Engineering an antibody Fv against a GIY-YIG nuclease family protein

How can an antibody cover exposed hydrophobic side chains while accommodating the charges around them? This site on a GIY-YIG nuclease family protein from Alphaproteobacteria poses that problem: a helix and neighbouring strands present leucine, isoleucine and tryptophan among glutamate, lysine and arginine. All structures and outcomes here are computed rather than measured, with each judgment of binding resting on a predicted interface.

Target sequence: MDRQERKAAVAAYKERKPAWGVYAIICAATGEAWVGSSLRVDTQKNRIWFELGLGKSPHAALQAAWNQHGGSVFRFEELERLREDFPELERDDELKKRQALWQSRLQASAV

Starting Fv: VH: QVQLQESGPGLVEPSGTLSLTCAVSGGSDIGVYRYTWVRQTPGTGLEWIGEITYLGKTRYNPSLKSRVTISVDKSKNQFSLKLSSVIAADTAAYYCARGKLVGLGAPYWGQGTLVTVSS VL: DIQMTQSPSSLSASVGDRVSITCRASQNELIYINWYQQKPGKAPKLLINANGKLQSGVPSRVSGSGSGTDFTLTISSLQSEDFATYYCQQVFETSVTFGQGTKVEIK

Predicted starting complex, target first:
């Protein structure tokens, strides 16, 4: 990567917009679901799938289901995002509230 | 393409049990869907009865909860509605519908079936 | 338990008119609204889901807006096929409720 490409990549990283949101992981074979929140819901799947593929998820029930049914039947779904101008001081409380709402609707475990 | 079809007796005696089945054809990945029963009369409009997932998790309209049971038969890809102790006010068109488990609406509906409580 | 009040109960309009249907929630909390269209003898048809997504096959003249407790369905240029009854539906929590419906009649 030359100097101009590296400089552009750093500038783009600094300018990227918030992706604060709530997501679900679904075992399509069973309908079991897990709900979490993320400050980068747009890239969250990549980290979770990588950890599950290595057998290294911090969530034992999710890892067990992945091992039992196979990763190919798992789905990642972004459920919603906070608006881009949402106040940062209120962010964590709002994400908790929306995560709890989605956990209730899906009757899902937290992650 | 997904198709839902309601079936069951169109006439039920007062104090009896209304029993309907929704057969689902087409589709795969059974765990990604949620199934819903809705009824409608000219006087009350649309009324949500309840919903079920293939995992067997249910939610019911609080006003009907004491009389309603929704269940799933995974081997037949069917789900059912039972409404006990029926009265004349339970006469309605009954619909089943399907949405995504994580979705917030139901894009697929059956054609509906009229159930009359005789009196 | 959240109740949804639609207004008007009915309206008459001409082809080409802009019409709006309002749905108001009884409580000020997170409210997620679906919009359905229903023609006589037919099952409801989902138009807009609660994420604001226009469903496949629904014309772009149909749109939804609103937040908090007030939500609006707008048809920007009414067509003859838009003669129907429209329902809002709130989802989430322990209950799901429909508004009482708005009948759109073409003059």
């Amino acid at each position: 990567m030359d100097r101009q490409e590296r400089k552009a990549a750093v500038a783009a990283y600094k300018e990227r917009k918030p992706a604060w949101g709530v997501y679900a992981i679904i075992c399509a074979a069973t309908g079991e679901a897990w709900v979490g929140s993320s400050l980068r819901v747009d890239t969250q799947k990549n980290r979770i799938w990588f950890e599950l593929g290595l057998g290294k998820s911090p969530h034992a029930a999710l890892q067990a289901a992945w091992n039992q049914h196979g990763g190919s039947v798992f789905r990642f779904e972004e459920l919603e995002r906070l608006r881009e101008d949402f106040p940062e001081l209120e962010r964590d409380d709002e994400l908790k509230k929306r995560q709890a709402l989605w956990q209730s609707r899906l009757q899902a475990s937290a992650v | 393409q997904v198709q839902l079809q309601e079936s069951g007796p169109g006439l039920v005696e007062p104090s009896g049990t209304l029993s309907l089945t929704c057969a689902v054809s087409g589709g795969s990945d059974i765990g990604v869907y949620r199934y819903t029963w809705v009824r409608q009369t000219p006087g009350t409009g649309l009324e949500w009865i309840g919903e079920i997932t293939y995992l067997g998790k249910t939610r019911y309209n609080p006003s009907l909860k004491s009389r309603v049971t929704i269940s799933v038969d995974k081997s037949k890809n069917q789900f059912s509605l039972k409404l006990s102790s029926v009265i004349a006010a339970d006469t309605a068109a009954y619909y089943c519908a399907r949405g995504k488990l994580v979705g917030l609406g139901a894009p697929y509906w059956g054609q509906g079936t009229l159930v009359t409580v005789s009196s | 338990d959240i109740q949804m009040t639609q207004s008007p109960s009915s309206l008459s309009a001409s082809v080409g008119d802009r019409v709006s249907i309002t749905c108001r929630a009884s409580q000020n909390e997170l409210i997620y609204i679906n919009w359905y269209q229903q023609k006589p003898g037919k099952a409801p048809k989902l138009l807009i889901n609660a994420n604001g997504k226009l469903q496949s096959g629904v014309p772009s003249r149909v749109s939804g807006s609103g937040s908090g407790t007030d939500f609006t369905l707008t048809i920007s240029s009414l067509q003859s096929e838009d003669f129907a009854t429209y329902y809002c539906q709130q989802v989430f929590e322990t209950s799901v409720t429909f508004g009482q419906g708005t009948k759109v009649e073409i003059k």

Numbering is sequential along each chain, and binder residues are marked VH or VL. Each mutant is made from, and compared with, the best design so far, called the reference.

1. VH Val102Met in CDR-H3 and VL Leu30Ile in CDR-L1 give a large predicted loss. Methionine meets the same target residues as valine (Ile26, Glu77, Leu79 and Leu106), while isoleucine keeps target Lys97 and Leu101 but loses Arg98. The Fv shifts, and CDR-H1 lets go of target Ala28 and Arg75. Both substitutions preserve hydrophobicity, so shape is the likelier difficulty.

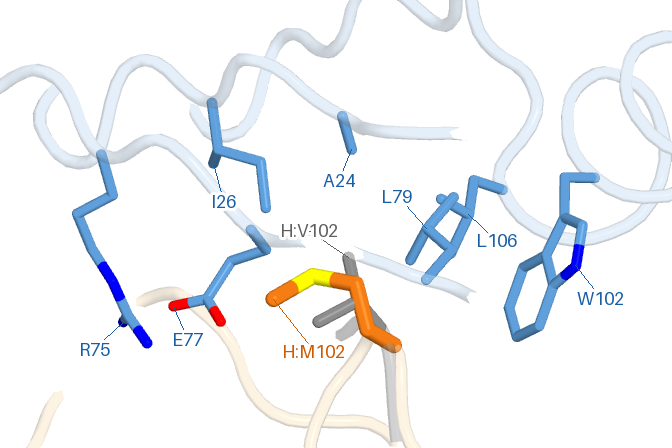
VH Val102Met, with the old side chain gray, the new one orange and target residues, including Ile26, Glu77, Leu79 and Leu106, blue. Here and below, any dashes link polar atoms that lie close in one sampled model; the discussion ignores those that don't recur across predictions.

2. With VH Asp29Thr and Arg34Ser in CDR-H1, the Fv is less likely to bind, by the model. Serine removes a positive charge near target Arg105, but threonine gives up aspartate's salt bridge to target Arg75 and its contact with Ala28. The binder shifts and loses hydrogen bonds to the target backbone, which may outweigh any relief of repulsion.

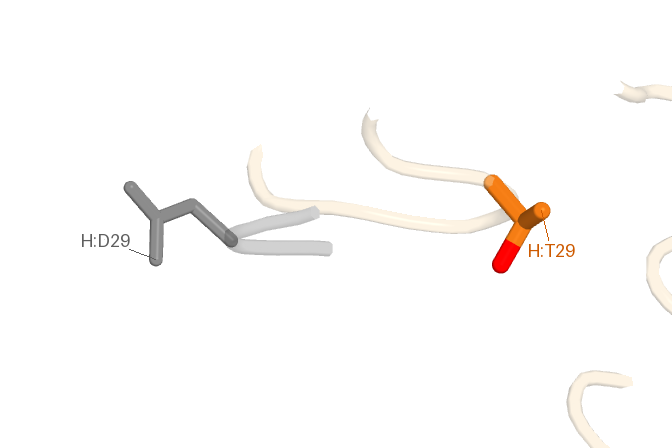
VH Asp29Thr, with the old binder laid onto the new pose and no target residue near enough to draw.

3. Combining VH Gly31Phe (CDR-H1), VH Leu104Ser (CDR-H3) and VL Tyr32Asn (CDR-L1) is expected to make a much weaker binder. In the reference, the glycine shares a backbone hydrogen bond with target Ala28, the leucine rests on target Trp102, and the tyrosine hydrogen-bonds to target Glu80. The mutant cannot be placed reliably, so disruption of these contacts is only an inference.

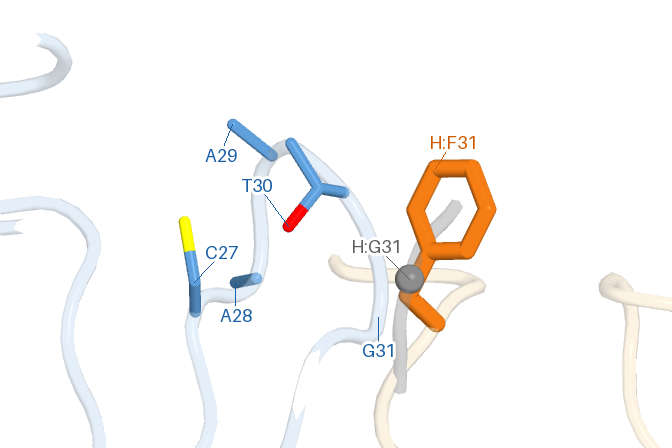
VH Gly31Phe beside target residues Cys27 to Gly31.

4. VH Ile30Met, VH Leu104Gly and VL Leu30Phe bring a large predicted loss. No dependable arrangement of the complex emerges. The CDR-H1 isoleucine only grazes target Ala28 in the reference, whereas both leucines lie against the target helix. Removing the side chain that covers target Trp102 is a plausible cause, shared with mutant 3 but isolated in neither.

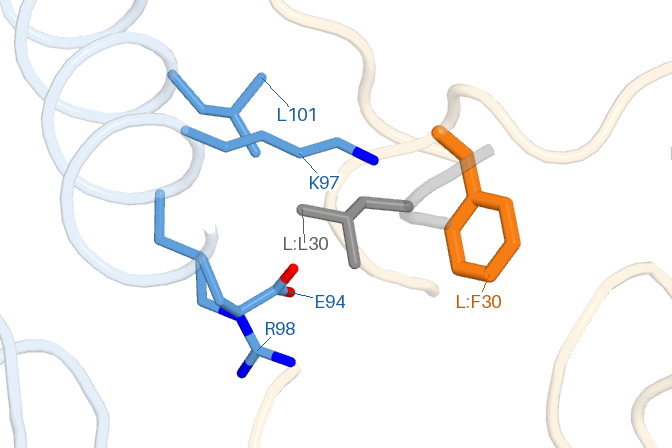
VL Leu30Phe, laid onto the reference pose, with target Glu94, Lys97, Arg98 and Leu101.

5. The mutant carrying VH Leu55Trp and VL Leu30Tyr is more likely to bind, by the model, and becomes the reference. Tyrosine keeps leucine's contacts with target Lys97, Arg98 and Leu101 and adds packing and a hydrogen bond to Glu94. A ring tipped with a hydroxyl plausibly suits this mixture of aliphatic surface and charge. In CDR-H2, tryptophan exchanges contact with target Glu32 for Ala29, Thr30 and Gly31, so either substitution may contribute.

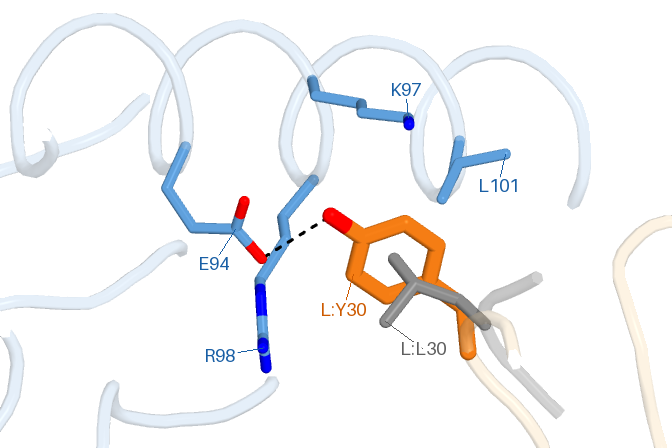
VL Leu30Tyr beside target Glu94, Lys97, Arg98 and Leu101.

6. VH Trp55Lys with VL Tyr32Trp leaves predicted binding about the same, and the reference stands. Lysine retains only target Thr30, while the new tryptophan trades target Glu80 and Arg105 for Trp102. Aromatic packing and a new salt bridge from VH Glu51 to target Arg105 may offset the lost hydrogen bond to Glu80.

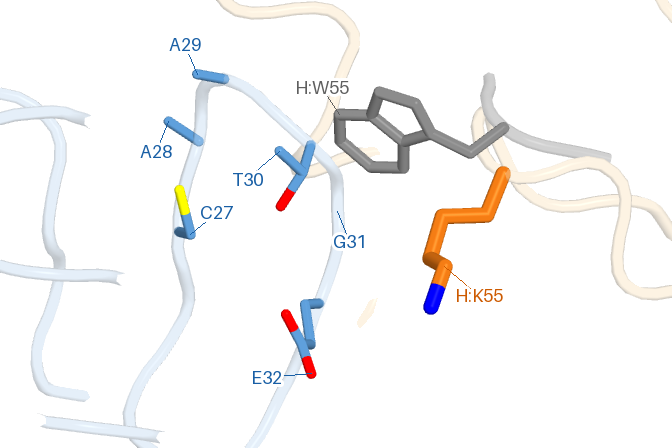
VH Trp55Lys beside target residues Cys27 to Glu32.

7. VH Thr58Val in CDR-H2 and VL Phe92Tyr in CDR-L3 make no appreciable predicted difference and are not kept. Valine, like threonine, just brushes target Gln107. Phenylalanine has no persistent contact in this reference, and tyrosine scarcely reaches target Arg105, so little changes at the interface.

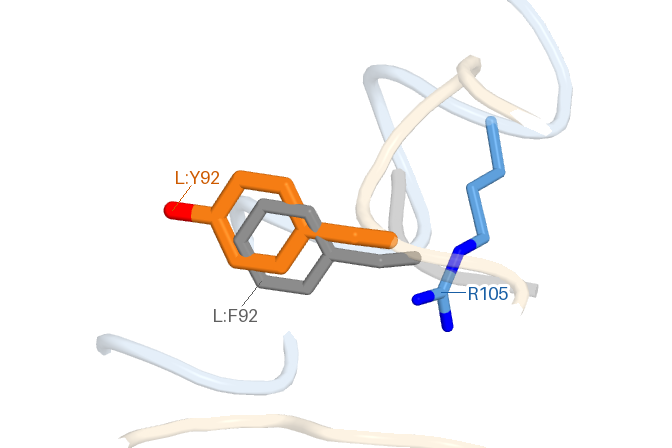
VL Phe92Tyr near target Arg105.

8. VH Trp55Met and Lys57Asn in CDR-H2, together with VL Tyr32Arg, make the Fv far less likely to bind, by the model. It adopts a different pose. Methionine moves from the region of target Thr30 to Leu79, asparagine from target Gln107 to Glu77 and Glu78, and arginine from target Glu80 to His69 and Val73. New hydrogen bonds form, but apparently do not replace the original fit.

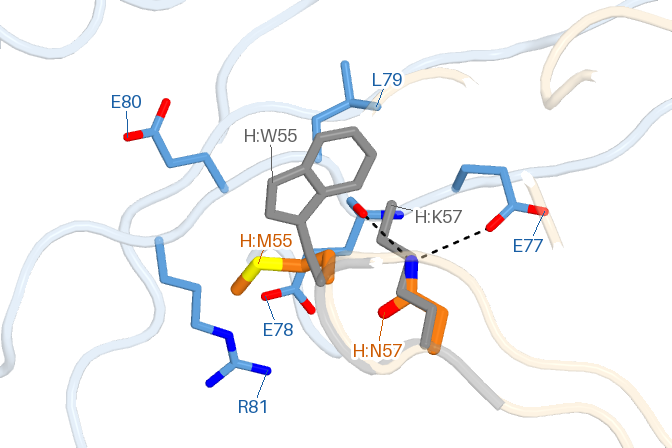
VH Trp55Met and Lys57Asn near target Glu77 to Arg81, with the old binder laid onto the new pose.

9. VH Tyr54Asn (CDR-H2) and VL Thr94Ala (CDR-L3) yield a predicted gain, and both are carried forward. Neither position touches the target consistently, before or after, so direct contacts do not explain the result. Elsewhere, VH Val32 and VH Leu101 take over target Ile26 and Leu106, respectively, from VH Val102. VH Lys57 gains a hydrogen bond to the backbone of target Gly31, and VH Asp29 loses its salt bridge. The loops may be settling differently.

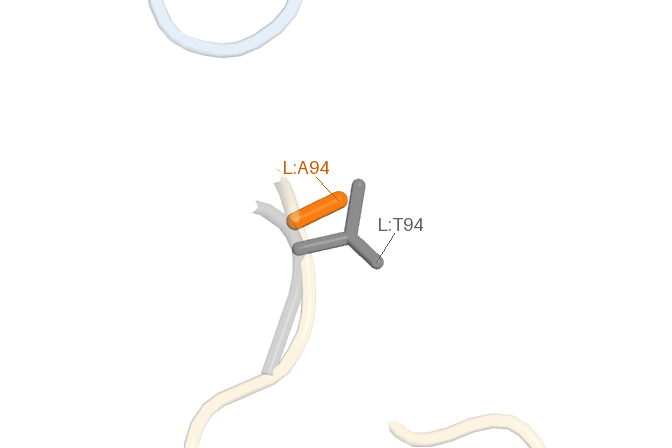
VL Thr94Ala, with no target residue near enough to draw.

10. From VH Lys57Ile and VL Tyr32Leu, a much weaker binder is expected. In the reference, lysine hydrogen-bonds to the target backbone at Gly31 and Gln107, and tyrosine to target Glu80. Neither aliphatic replacement can make such side-chain bonds, a possible explanation, although the mutant's placement is too uncertain to show its contacts.

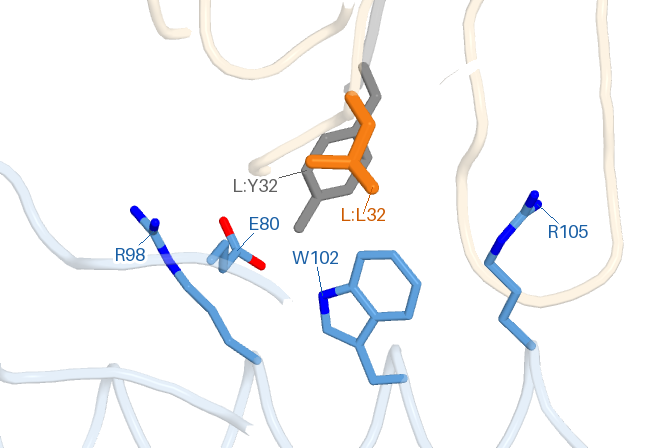
VL Tyr32Leu with target Glu80, Arg98, Trp102 and Arg105.

11. Pairing VL Tyr32Glu with VL Phe92Tyr produces a large predicted loss. Glutamate forms a salt bridge with target Arg105, but replaces a ring and its hydrogen bond with a negative charge beside target Glu80. The new tyrosine lies against target Leu101. Because VL Phe92Tyr is tolerated in mutant 7, the glutamate is the likelier cause.

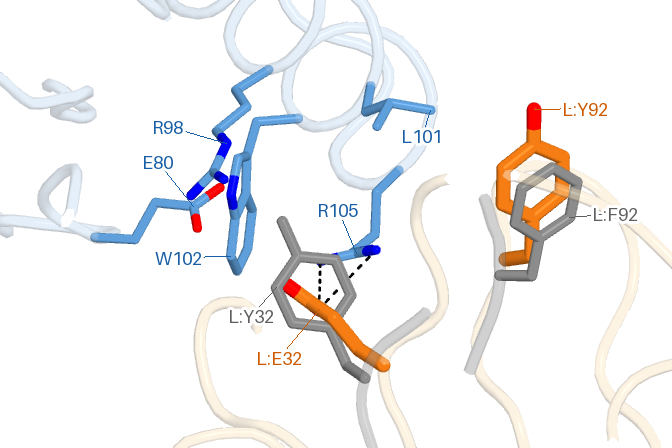
VL Tyr32Glu and Phe92Tyr with target Glu80, Leu101, Trp102 and Arg105.

12. With VH Val32Ser in CDR-H1 and VH Leu101Pro in CDR-H3, binding is far less likely, by the model. The reference valine covers target Ile26 and Ala28, and the leucine meets target Leu106. The mutant has no trustworthy pose, but polar serine probably suits this patch poorly, and proline may also distort its loop.

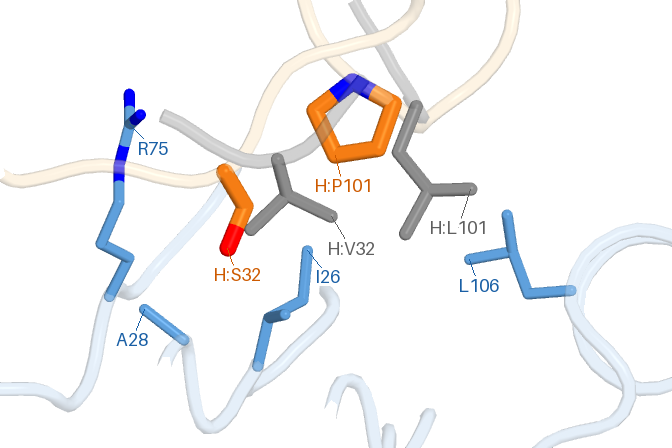
VH Leu101Pro and Val32Ser with target Ile26, Ala28, Arg75 and Leu106.

13. VH Ile30Ser (CDR-H1) and VH Arg59Asn (CDR-H2) are expected to weaken binding greatly. The isoleucine has only a glancing contact, but the arginine lies along target Gln107 and hydrogen-bonds to the backbone of Ser104 and Arg105. Asparagine may be too short to do this, or serine may unsettle CDR-H1. The predicted complex is too uncertain to decide.

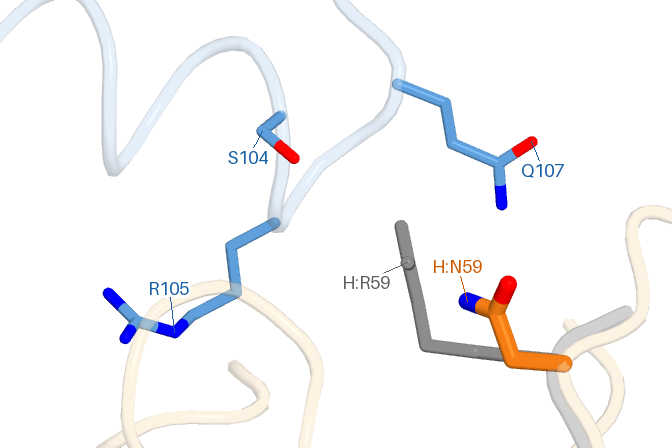
VH Arg59Asn, laid onto the reference pose, with target Ser104, Arg105 and Gln107.

14. VL Asn51Lys and Lys53Asn in CDR-L2 leave the prediction essentially level and are not retained. Neither original residue holds a stable contact. The new lysine hydrogen-bonds to the backbone of target Glu78, while VH Lys57 loses its bond to target Gly31, so the changes may cancel.

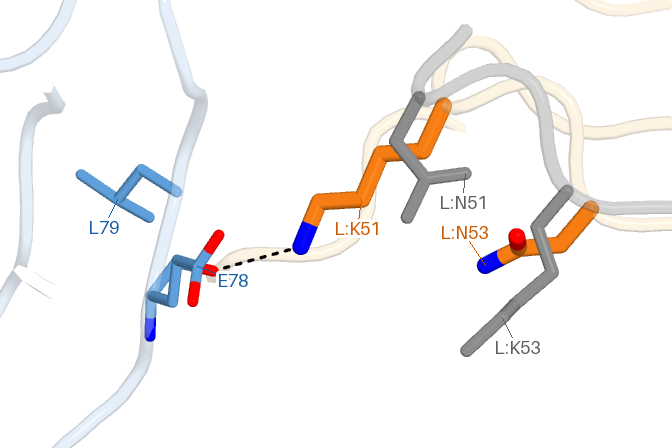
VL Asn51Lys and Lys53Asn near target Glu78 and Leu79.

15. For VL Tyr30Trp with VL Phe92Ser, the predicted loss is large. Tryptophan covers the same helical residues as tyrosine but lacks the hydrogen bond to target Glu94, and VH Lys57 and VH Arg59 each lose a bond to the target backbone. VL position 92 makes no lasting contact either way. This suggests that the tyrosine hydroxyl matters, though serine could act indirectly.

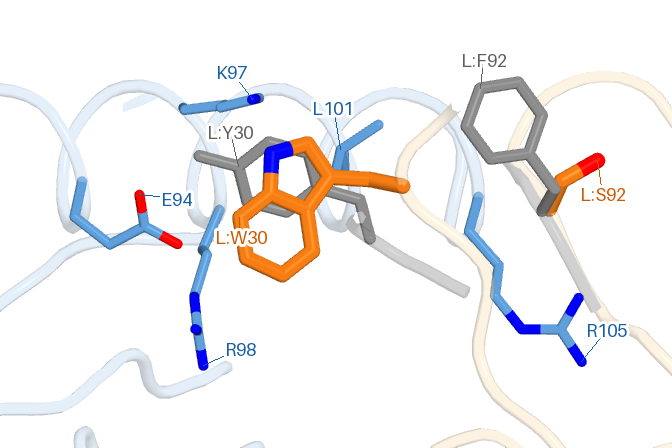
VL Tyr30Trp and Phe92Ser with target Glu94, Lys97, Arg98, Leu101 and Arg105.

16. VH Thr53Asn and Trp55Ala in CDR-H2, with VL Glu93Gly in CDR-L3, are expected to give a stronger binder, which becomes the reference. Asparagine newly skims target Leu106 and Gln107, and alanine keeps only target Gly31. Glycine gives up glutamate's packing against target Leu101 and its backbone hydrogen bond to Arg105. Meanwhile, VH Val32 reaches target Gly31, and the VH Thr58 backbone bonds to target Gln107. Smaller side chains may let their neighbours seat better.

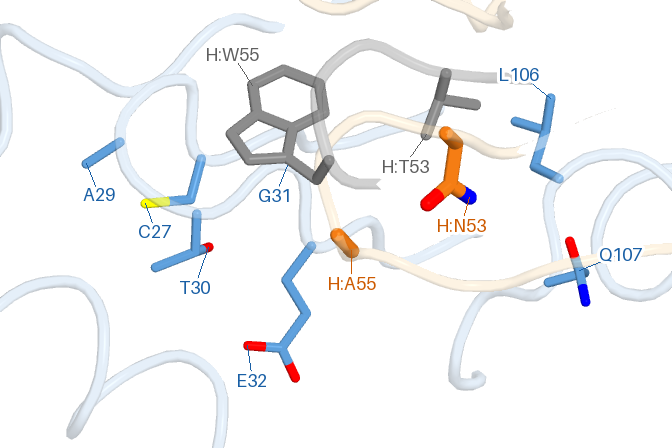
VH Trp55Ala and Thr53Asn with target Thr30, Gly31, Leu106 and Gln107.

Mutant 16 is the best design overall and is far more likely to bind than the starting Fv, by the model. It carries VH Thr53Asn, Tyr54Asn and Leu55Ala, and VL Leu30Tyr, Glu93Gly and Thr94Ala.

Final Fv: VH: QVQLQESGPGLVEPSGTLSLTCAVSGGSDIGVYRYTWVRQTPGTGLEWIGEINNAGKTRYNPSLKSRVTISVDKSKNQFSLKLSSVIAADTAAYYCARGKLVGLGAPYWGQGTLVTVSS VL: DIQMTQSPSSLSASVGDRVSITCRASQNEYIYINWYQQKPGKAPKLLINANGKLQSGVPSRVSGSGSGTDFTLTISSLQSEDFATYYCQQVFGASVTFGQGTKVEIK

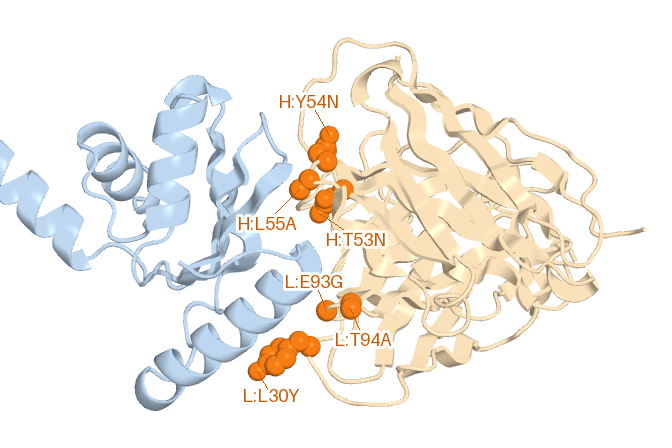
The final complex, with the target pale blue, the binder pale orange and side chains that differ from the start as orange spheres.

Because every mutant combines substitutions, the preferences of single positions remain inferences. The predictions favor tyrosine at VL 30, lying along the target helix and bonding to Glu94, and an aromatic ring at VL 32, beside target Glu80 and Trp102. They favor keeping aliphatic VH Val32, Leu101, Val102 and Leu104 over target Ile26, Leu106, Leu79 and Trp102, respectively. Long hydrogen-bond donors, VH Lys57 and Arg59, suit the target backbone at the end of the helix, while VH Glu51 pairs with target Arg105.

Bulk appears unnecessary at VH 54 and 55 and at VL 93 and 94. The predictions disfavor combinations that put serine, glycine or proline at the hydrophobic contacts, remove the long donors, or replace the VL 32 ring, particularly with a charged side chain. Even a hydrophobic replacement deserves caution when it changes the shape that meets the target.